# Reading side-chain changes in a minibinder against an archaeal RNA-processing protein

The target is an RNA-processing protein from Euryarchaeota, possibly a single domain of it, and the binder is a helical miniprotein of 87 residues.

Target sequence: MENEEFVRVPKERIGILIGKKGETRDQVESELRVQLDIDSEASTVGIYERSDTDDPLAVWKGRDMVRAIARGFSPEKAMRLKEDGTIVEIIDISDIVGHSKNSIRRIRGRLIGKEGKTRRVIETLTGAHMSVYGKTVSLLGTFEEVYDAKKAVDMLLEGKPHSGVYRYLEKVHKERKERAIIDSVSFTTDNTV

Starting design: MSLVERMLEYYEREKKKYPSTKQRFYFGVRFVRMVISSGESFNPLGKGALEYLLEFIKSFSPDDLSEKARKVREYVLKLLEKALKAQ

The two are predicted to dock like this:
Amino acid sequence: MENEEFVRVPKERIGILIGKKGETRDQVESELRVQLDIDSEASTVGIYERSDTDDPLAVWKGRDMVRAIARGFSPEKAMRLKEDGTIVEIIDISDIVGHSKNSIRRIRGRLIGKEGKTRRVIETLTGAHMSVYGKTVSLLGTFEEVYDAKKAVDMLLEGKPHSGVYRYLEKVHKERKERAIIDSVSFTTDNTV
Amino acid sequence: MSLVERMLEYYEREKKKYPSTKQRFYFGVRFVRMVISSGESFNPLGKGALEYLLEFIKSFSPDDLSEKARKVREYVLKLLEKALKAQ
Repeated sequence: MENEEFVRVPKERIGILIGKKGETRDQVESELRVQLDIDSEASTVGIYERSDTDDPLAVWKGRDMVRAIARGFSPEKAMRLKEDGTIVEIIDISDIVGHSKNSIRRIRGRLIGKEGKTRRVIETLTGAHMSVYGKTVSLLGTFEEVYDAKKAVDMLLEGKPHSGVYRYLEKVHKERKERAIIDSVSFTTDNTV
Repeated sequence: MSLVERMLEYYEREKKKYPSTKQRFYFGVRFVRMVISSGESFNPLGKGALEYLLEFIKSFSPDDLSEKARKVREYVLKLLEKALKAQ
């Protein structure tokens, strides 16, 4: 890096990043062995290596945790990003549908769905966590969870009907369930001999 | 599309967000560790994926890296070579 990263964080999310009595900041710093420099006036967070840092990716993971919180994920969900297999993908809606206020509002509505149904279906059938915040939609989970969820999000951004999106999600959910059953049977039979 | 092919698509898309060699290198290290963590259940990394990751890390010239990043590069190369020999 030389072991520093900077992230812009909306002012209304800085309190969430700090947490009650600084608990969230302290947890991030402790679990990753990084230092967070939170500048509320500039709306930026610096992530720095410490003398006791033992992971060459510590600052990068801290950057991802802070980015996830900035885009609307709870600190509890963001803490999963300490794991090598957990990723966050942040999609700028305006890059795809343009900067029109009406276009962004319409696409946010499609992503969330009536009473949050669409977001809930995506999360349930893929396992990914989804956040629609400002002009972004963000996905957090294992690589496969995020990959499957991103395809659903891309279909919605392209204007595909919700019925087609749900059909796709049901297909990938079934395939994942069938693989889990096959793996558990194989493990069980191997153990008896 | 195989898991490895999907991960490579992800990598090729995301690396465009990192214009500096330093950032691309550390993102590359992150990508390597993500792929390896996917294979801990003895599922489908395969020798081909590990060979790709090895050549990928080798493509970062030490001359373009800081002394600290060079040490990280050597560590990751050893990690991948050890994983290949265990195949």

The binder's first helix lies against target F143, Y147 and I87, with salt bridges to target E144 and E89. Its second helix covers target L57 and W60 and reaches the acidic loop residues D55 and D84. Its fourth helix touches target P56 and E49.

All structures and effects described here come from computation, not from experiment. Each mutant is made from, and compared with, the template, meaning the best design so far.

## 1. Y10I

Binder Y10, in the first helix, rests against target I87 and F143. Changing it to isoleucine is predicted to be very damaging, and the mutant cannot be placed reliably on the target. Isoleucine is still hydrophobic, but it probably lacks the reach and flat face that let a ring cover this patch.

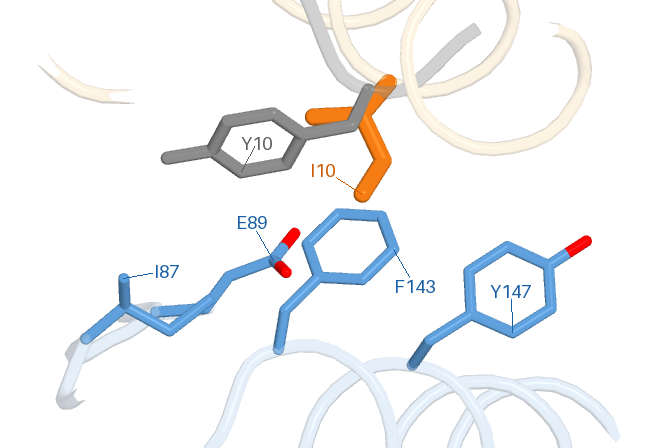
Y10I near target I87, E89, F143 and Y147, with the old side chain gray, the new one orange and the target's residues blue. These views use one predicted model apiece and draw its polar contacts as dashes; the description keeps to bonds found in a majority of the models.

## 2. Y26H, S37K and K68A

Binder Y26 grazes target N3, P56, L57 and W60, S37 touches target D84, and K68 forms a salt bridge with target E49. With all three changed, the modelled interaction gets much weaker.

H26 leans on target W60, K37 on D84 and G85, and A68 on N3. The salt bridge is gone, and binder R30 loses touch with target W60. Either loss could matter, but no single change can be blamed.

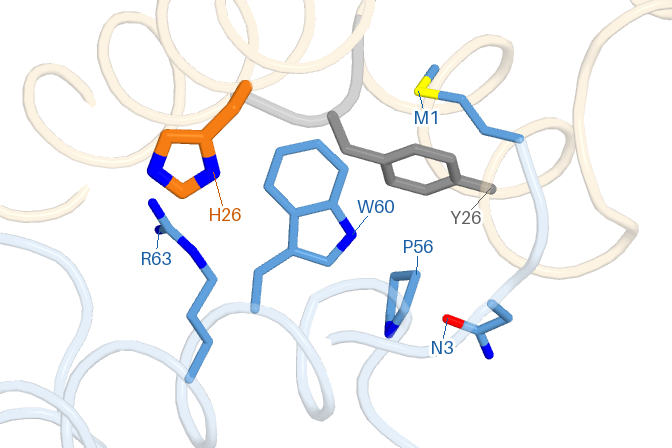
Y26H among target M1, N3, P56, W60 and R63.

## 3. S66N

Binder S66, in a loop, hydrogen-bonds to target E2. Asparagine here is predicted to be harmless, with no real gain. It bonds to the backbone of target M1 instead, while binder Y18 loses its hydrogen bond to target R63. One small polar contact seems to serve as well as another at this edge.

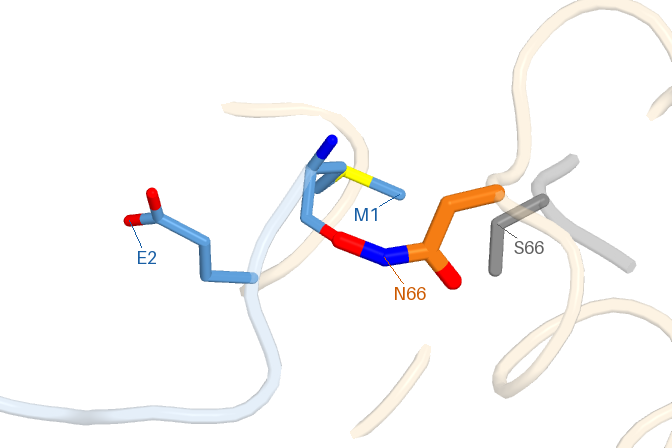
S66N beside target M1 and E2.

## 4. R6P

Binder R6 lies against target F143 and Y147 and pairs with target E144. Proline is predicted to be tolerated, leaving the design about level with the template. P6 still touches both rings, though the salt bridge disappears. That charge pair appears dispensable, and proline is probably accommodated because it disturbs a helix least near its beginning.

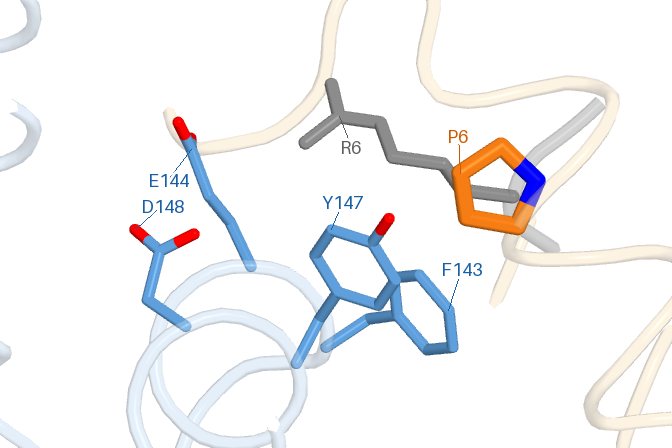
R6P with target F143, E144, Y147 and D148.

## 5. M1A, E14D and K22D

Binder M1 brushes target Y147, E14 sits near the like-charged target E89, and K22 lightly touches target M1 and E2. The combination is computed to be unfavorable.

A1 and D22 hold no steady contact, and D14 remains close to target E89. New salt bridges, from binder R6 to target D148 and binder R30 to target D64, accompany lost contacts with target R63 and I87. An aspartate facing the target's acidic N-terminus is one plausible cause.

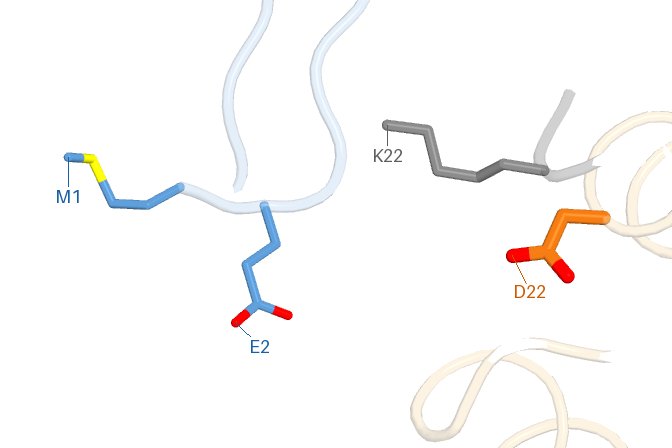
K22D near target M1 and E2.

## 6. M7K, R13E and V29H

Binder M7 contacts target F143, and V29 contacts target L57. Binder R13 pairs with target E89 while lying against the like-charged K150. This mutant is predicted to be very harmful, and no dependable binding arrangement emerges. It puts polar groups on two hydrophobic contacts and an acid opposite target E89, any of which might be responsible.

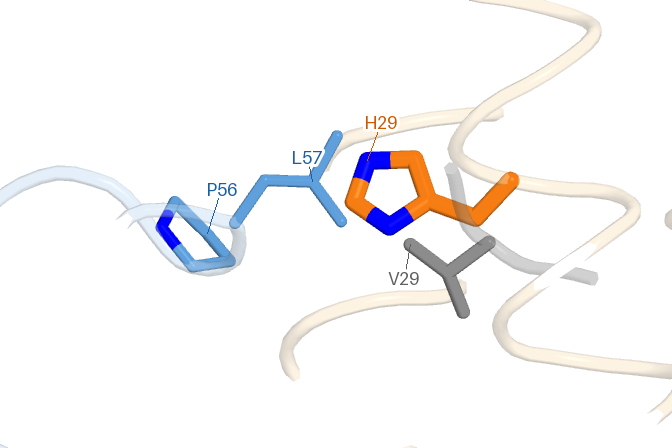
V29H beside target P56 and L57.

## 7. Y18R, K22R and V29N

Binder Y18 sits in a loop against target W60 and R63, hydrogen-bonding to the latter. Binder K22 skims the target's N-terminus, and V29 meets target L57. Together the changes are computed to be highly unfavorable, leaving the binder's position uncertain.

Arginine at position 18 could repel target R63. This is also another poor mutant with a polar residue at position 29, which suggests, without proving, that target L57 needs a nonpolar partner.

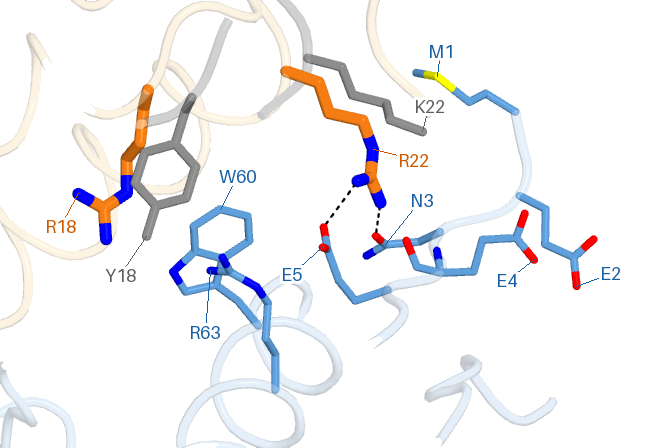
K22R and Y18R with target M1, E2, N3, E4, E5, W60 and R63.

## 8. M34L

Binder M34, in the second helix, touches target I87 and F143. With leucine, the modelled interaction gets stronger. L34 keeps both contacts and adds target G85, so its compact, branched side chain probably fits more snugly against this loop and strand. The hydrogen bond from binder Y18 to target R63 lapses and appears unnecessary. This mutant becomes the template.

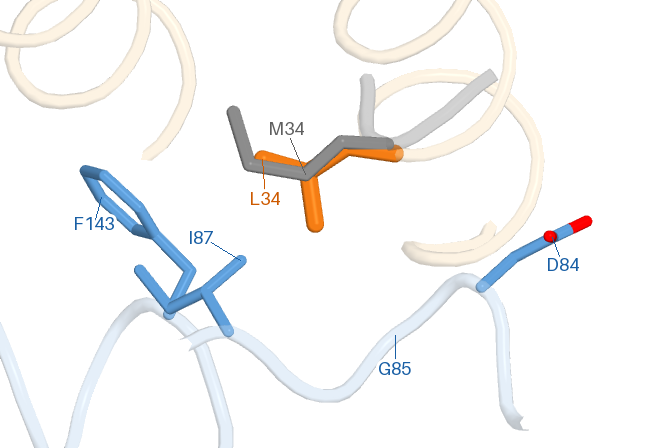
M34L among target D84, G85, I87 and F143.

## 9. K22E, Y26H and R33D

Binder K22 has a glancing contact with target E2, and Y26 now rests on target W60. Binder R33 forms salt bridges with target D55 and D84 and lies along L57, despite the nearby positive K61. The predicted damage is severe, and no convincing complex forms.

Aspartate at position 33 would face two acids that arginine attracts. That is a likely cause, though the other changes may contribute.

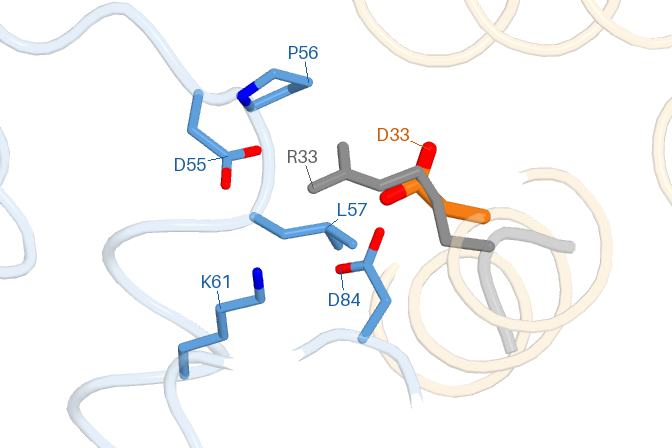
R33D, laid onto the earlier design's pose, with target D55, P56, L57, K61 and D84.

## 10. Y10W

Binder Y10 still lies against target I87 and F143. Tryptophan is predicted to be tolerated, with no clear benefit, so the template stays. W10 covers the same residues, and binder Y18 regains its hydrogen bond to target R63. Set beside Y10I, this suggests that the site wants a large aromatic ring and accepts either one.

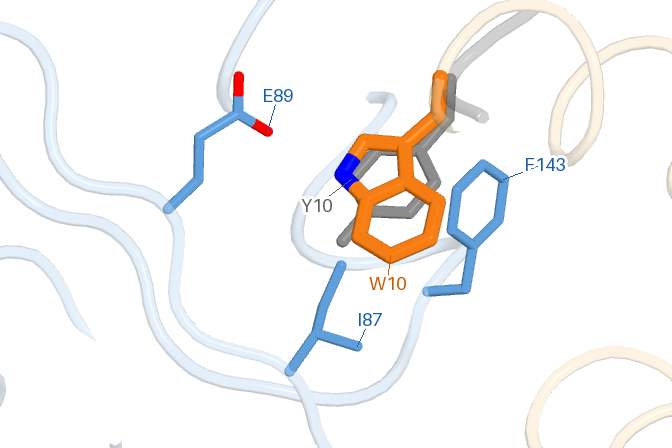
Y10W with target I87, E89 and F143.

## 11. Y10W, R30D and A69D

Binder Y10 touches target I87 and F143, while A69 has no lasting target contact. Binder R30 lies against target L57, W60 and D84 and hydrogen-bonds to the backbone of D84 and T86. The set is predicted to be advantageous, and all three changes join M34L in the template.

D30 still touches target L57 and W60 and now hydrogen-bonds to W60, presumably through the indole NH, despite the nearby acid D64. W10 gains a hydrogen bond to target E89, and binder K22 gains one to the backbone of target E2. D69 stays clear of the target.

Since Y10W alone is neutral, the gain probably needs at least one aspartate. The contacts point to R30D, but its effect is not isolated.

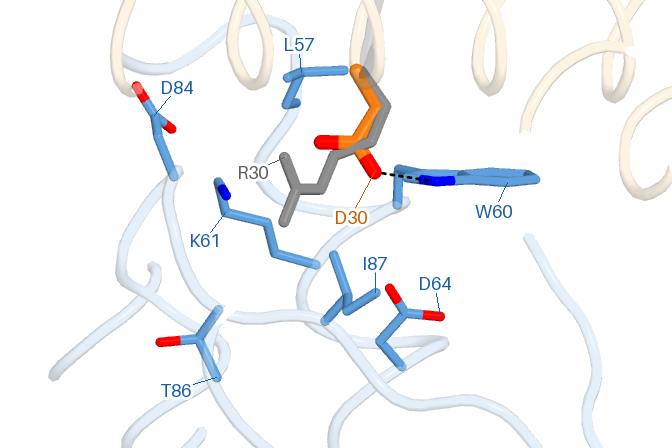
R30D among target L57, W60, K61, D64, D84, T86 and I87.

## 12. R33E, L34T and V72T

Binder R33 bridges target D55 and D84, L34 sits against target G85 and I87, and V72 touches target P56. These changes are predicted to be very harmful, with no trustworthy placement of the binder.

As with R33D, an acid at position 33 would probably be repelled by the target's aspartates. The threonines also make two nonpolar contacts more polar, so the cause may be shared.

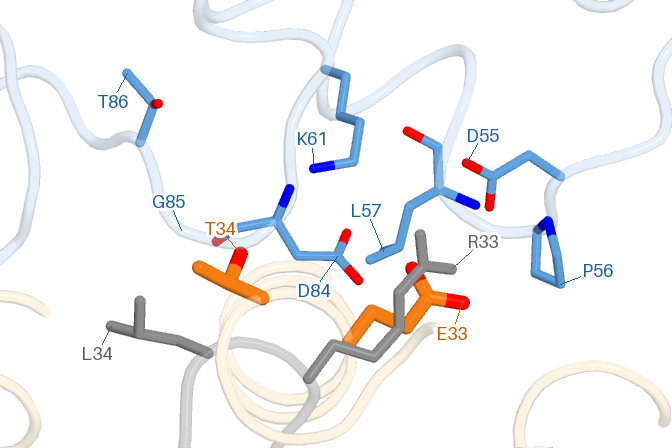
R33E and L34T, laid onto the earlier design's pose, with target D55, P56, L57, K61, D84, G85 and T86.

## 13. F27A, D30R and S38N

Binder F27 and D30 both contact target W60, D30 through a hydrogen bond, while S38 has no steady partner. The modelled interaction of this mutant is weaker.

A27 still touches target W60 but offers far less surface, and N38 makes no lasting contact. R30 recovers its backbone bonds to target D84 and T86, while the bond to W60 goes, as does the one from binder K22 to target E2. Poorer engagement of W60 could explain the decline, through position 27, position 30 or both.

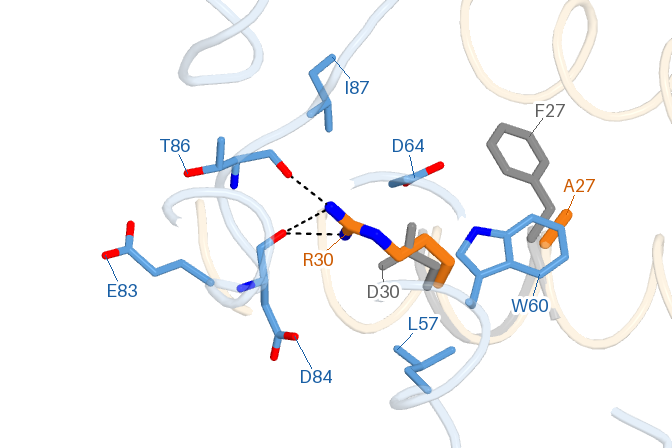
D30R and F27A with target L57, W60, D64, E83, D84, T86 and I87.

## 14. Y18Q

Binder Y18 rests against target W60 and R63, now without a hydrogen bond. Glutamine is computed to be unfavorable. Q18 has no steady contact, and the binder shifts. Binder E9 gains a salt bridge to target K151, but W10 and R13 lose their polar bonds to target E89. The tyrosine ring therefore seems to help hold the whole binder in register.

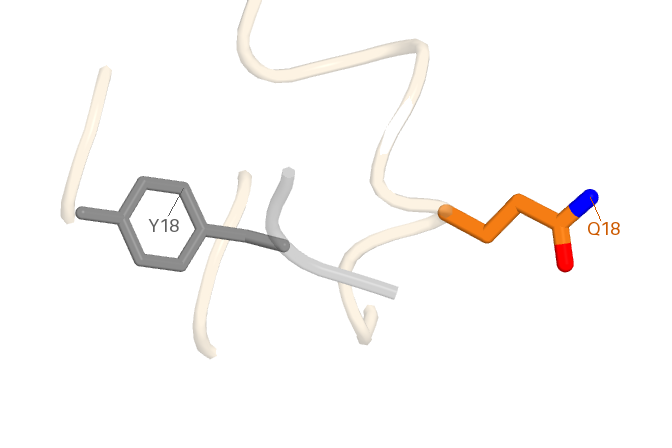
Y18Q, with the old binder laid onto the new pose and no target residue close enough to be drawn.

## 15. K22A

Binder K22 hydrogen-bonds to the backbone of target E2 and lies against N3. With alanine, the modelled interaction gets much weaker. A22 holds no steady contact, so the lysine's reach and charge probably help secure the target's acidic N-terminus. The aspartate, glutamate and arginine tried here also appear only in poorer mutants, though always alongside other changes.

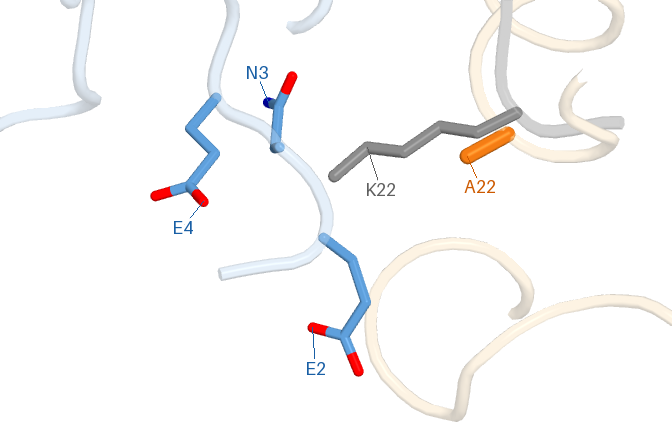
K22A near target E2, N3 and E4.

## What this target wants

The best design is mutant 11, carrying Y10W, R30D, M34L and A69D. Its modelled interaction is much stronger than that of the starting design, and its interface is predicted with confidence.

Final design: MSLVERMLEWYEREKKKYPSTKQRFYFGVDFVRLVISSGESFNPLGKGALEYLLEFIKSFSPDDLSEKDRKVREYVLKLLEKALKAQ

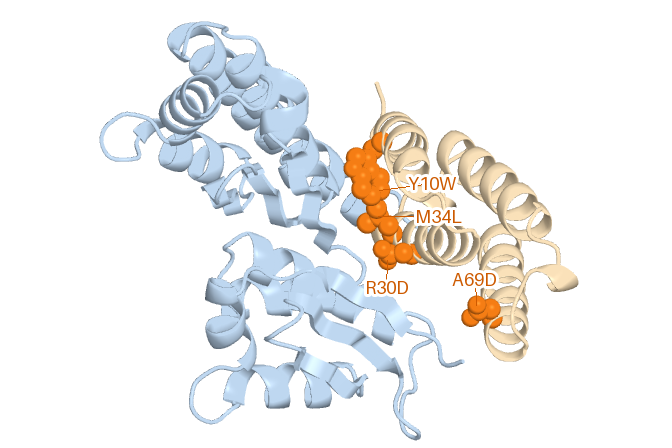
The whole final complex, with the target pale blue, the binder pale orange and the side chains that differ from the start as orange spheres.

The predictions favor a large aromatic at binder position 10, over target I87 and F143, and leucine at 34, against target G85 and I87. They also favor tyrosine at 18, beside target W60 and R63, and lysine at 22, reaching the target's N-terminus. Positions 6 and 66 appear more forgiving.

Evidence from combined changes is less certain. It supports arginine at binder position 33, between target D55 and D84, and a nonpolar residue at 29, against target L57. Around target W60, it supports aromatic rings at 26 and 27 and a hydrogen-bonding aspartate at 30.

The predictions argue against removing the rings at 10 and 18 or shortening K22. More tentatively, they argue against placing acids opposite target D55, D84 or E89 and against making the hydrophobic contacts polar.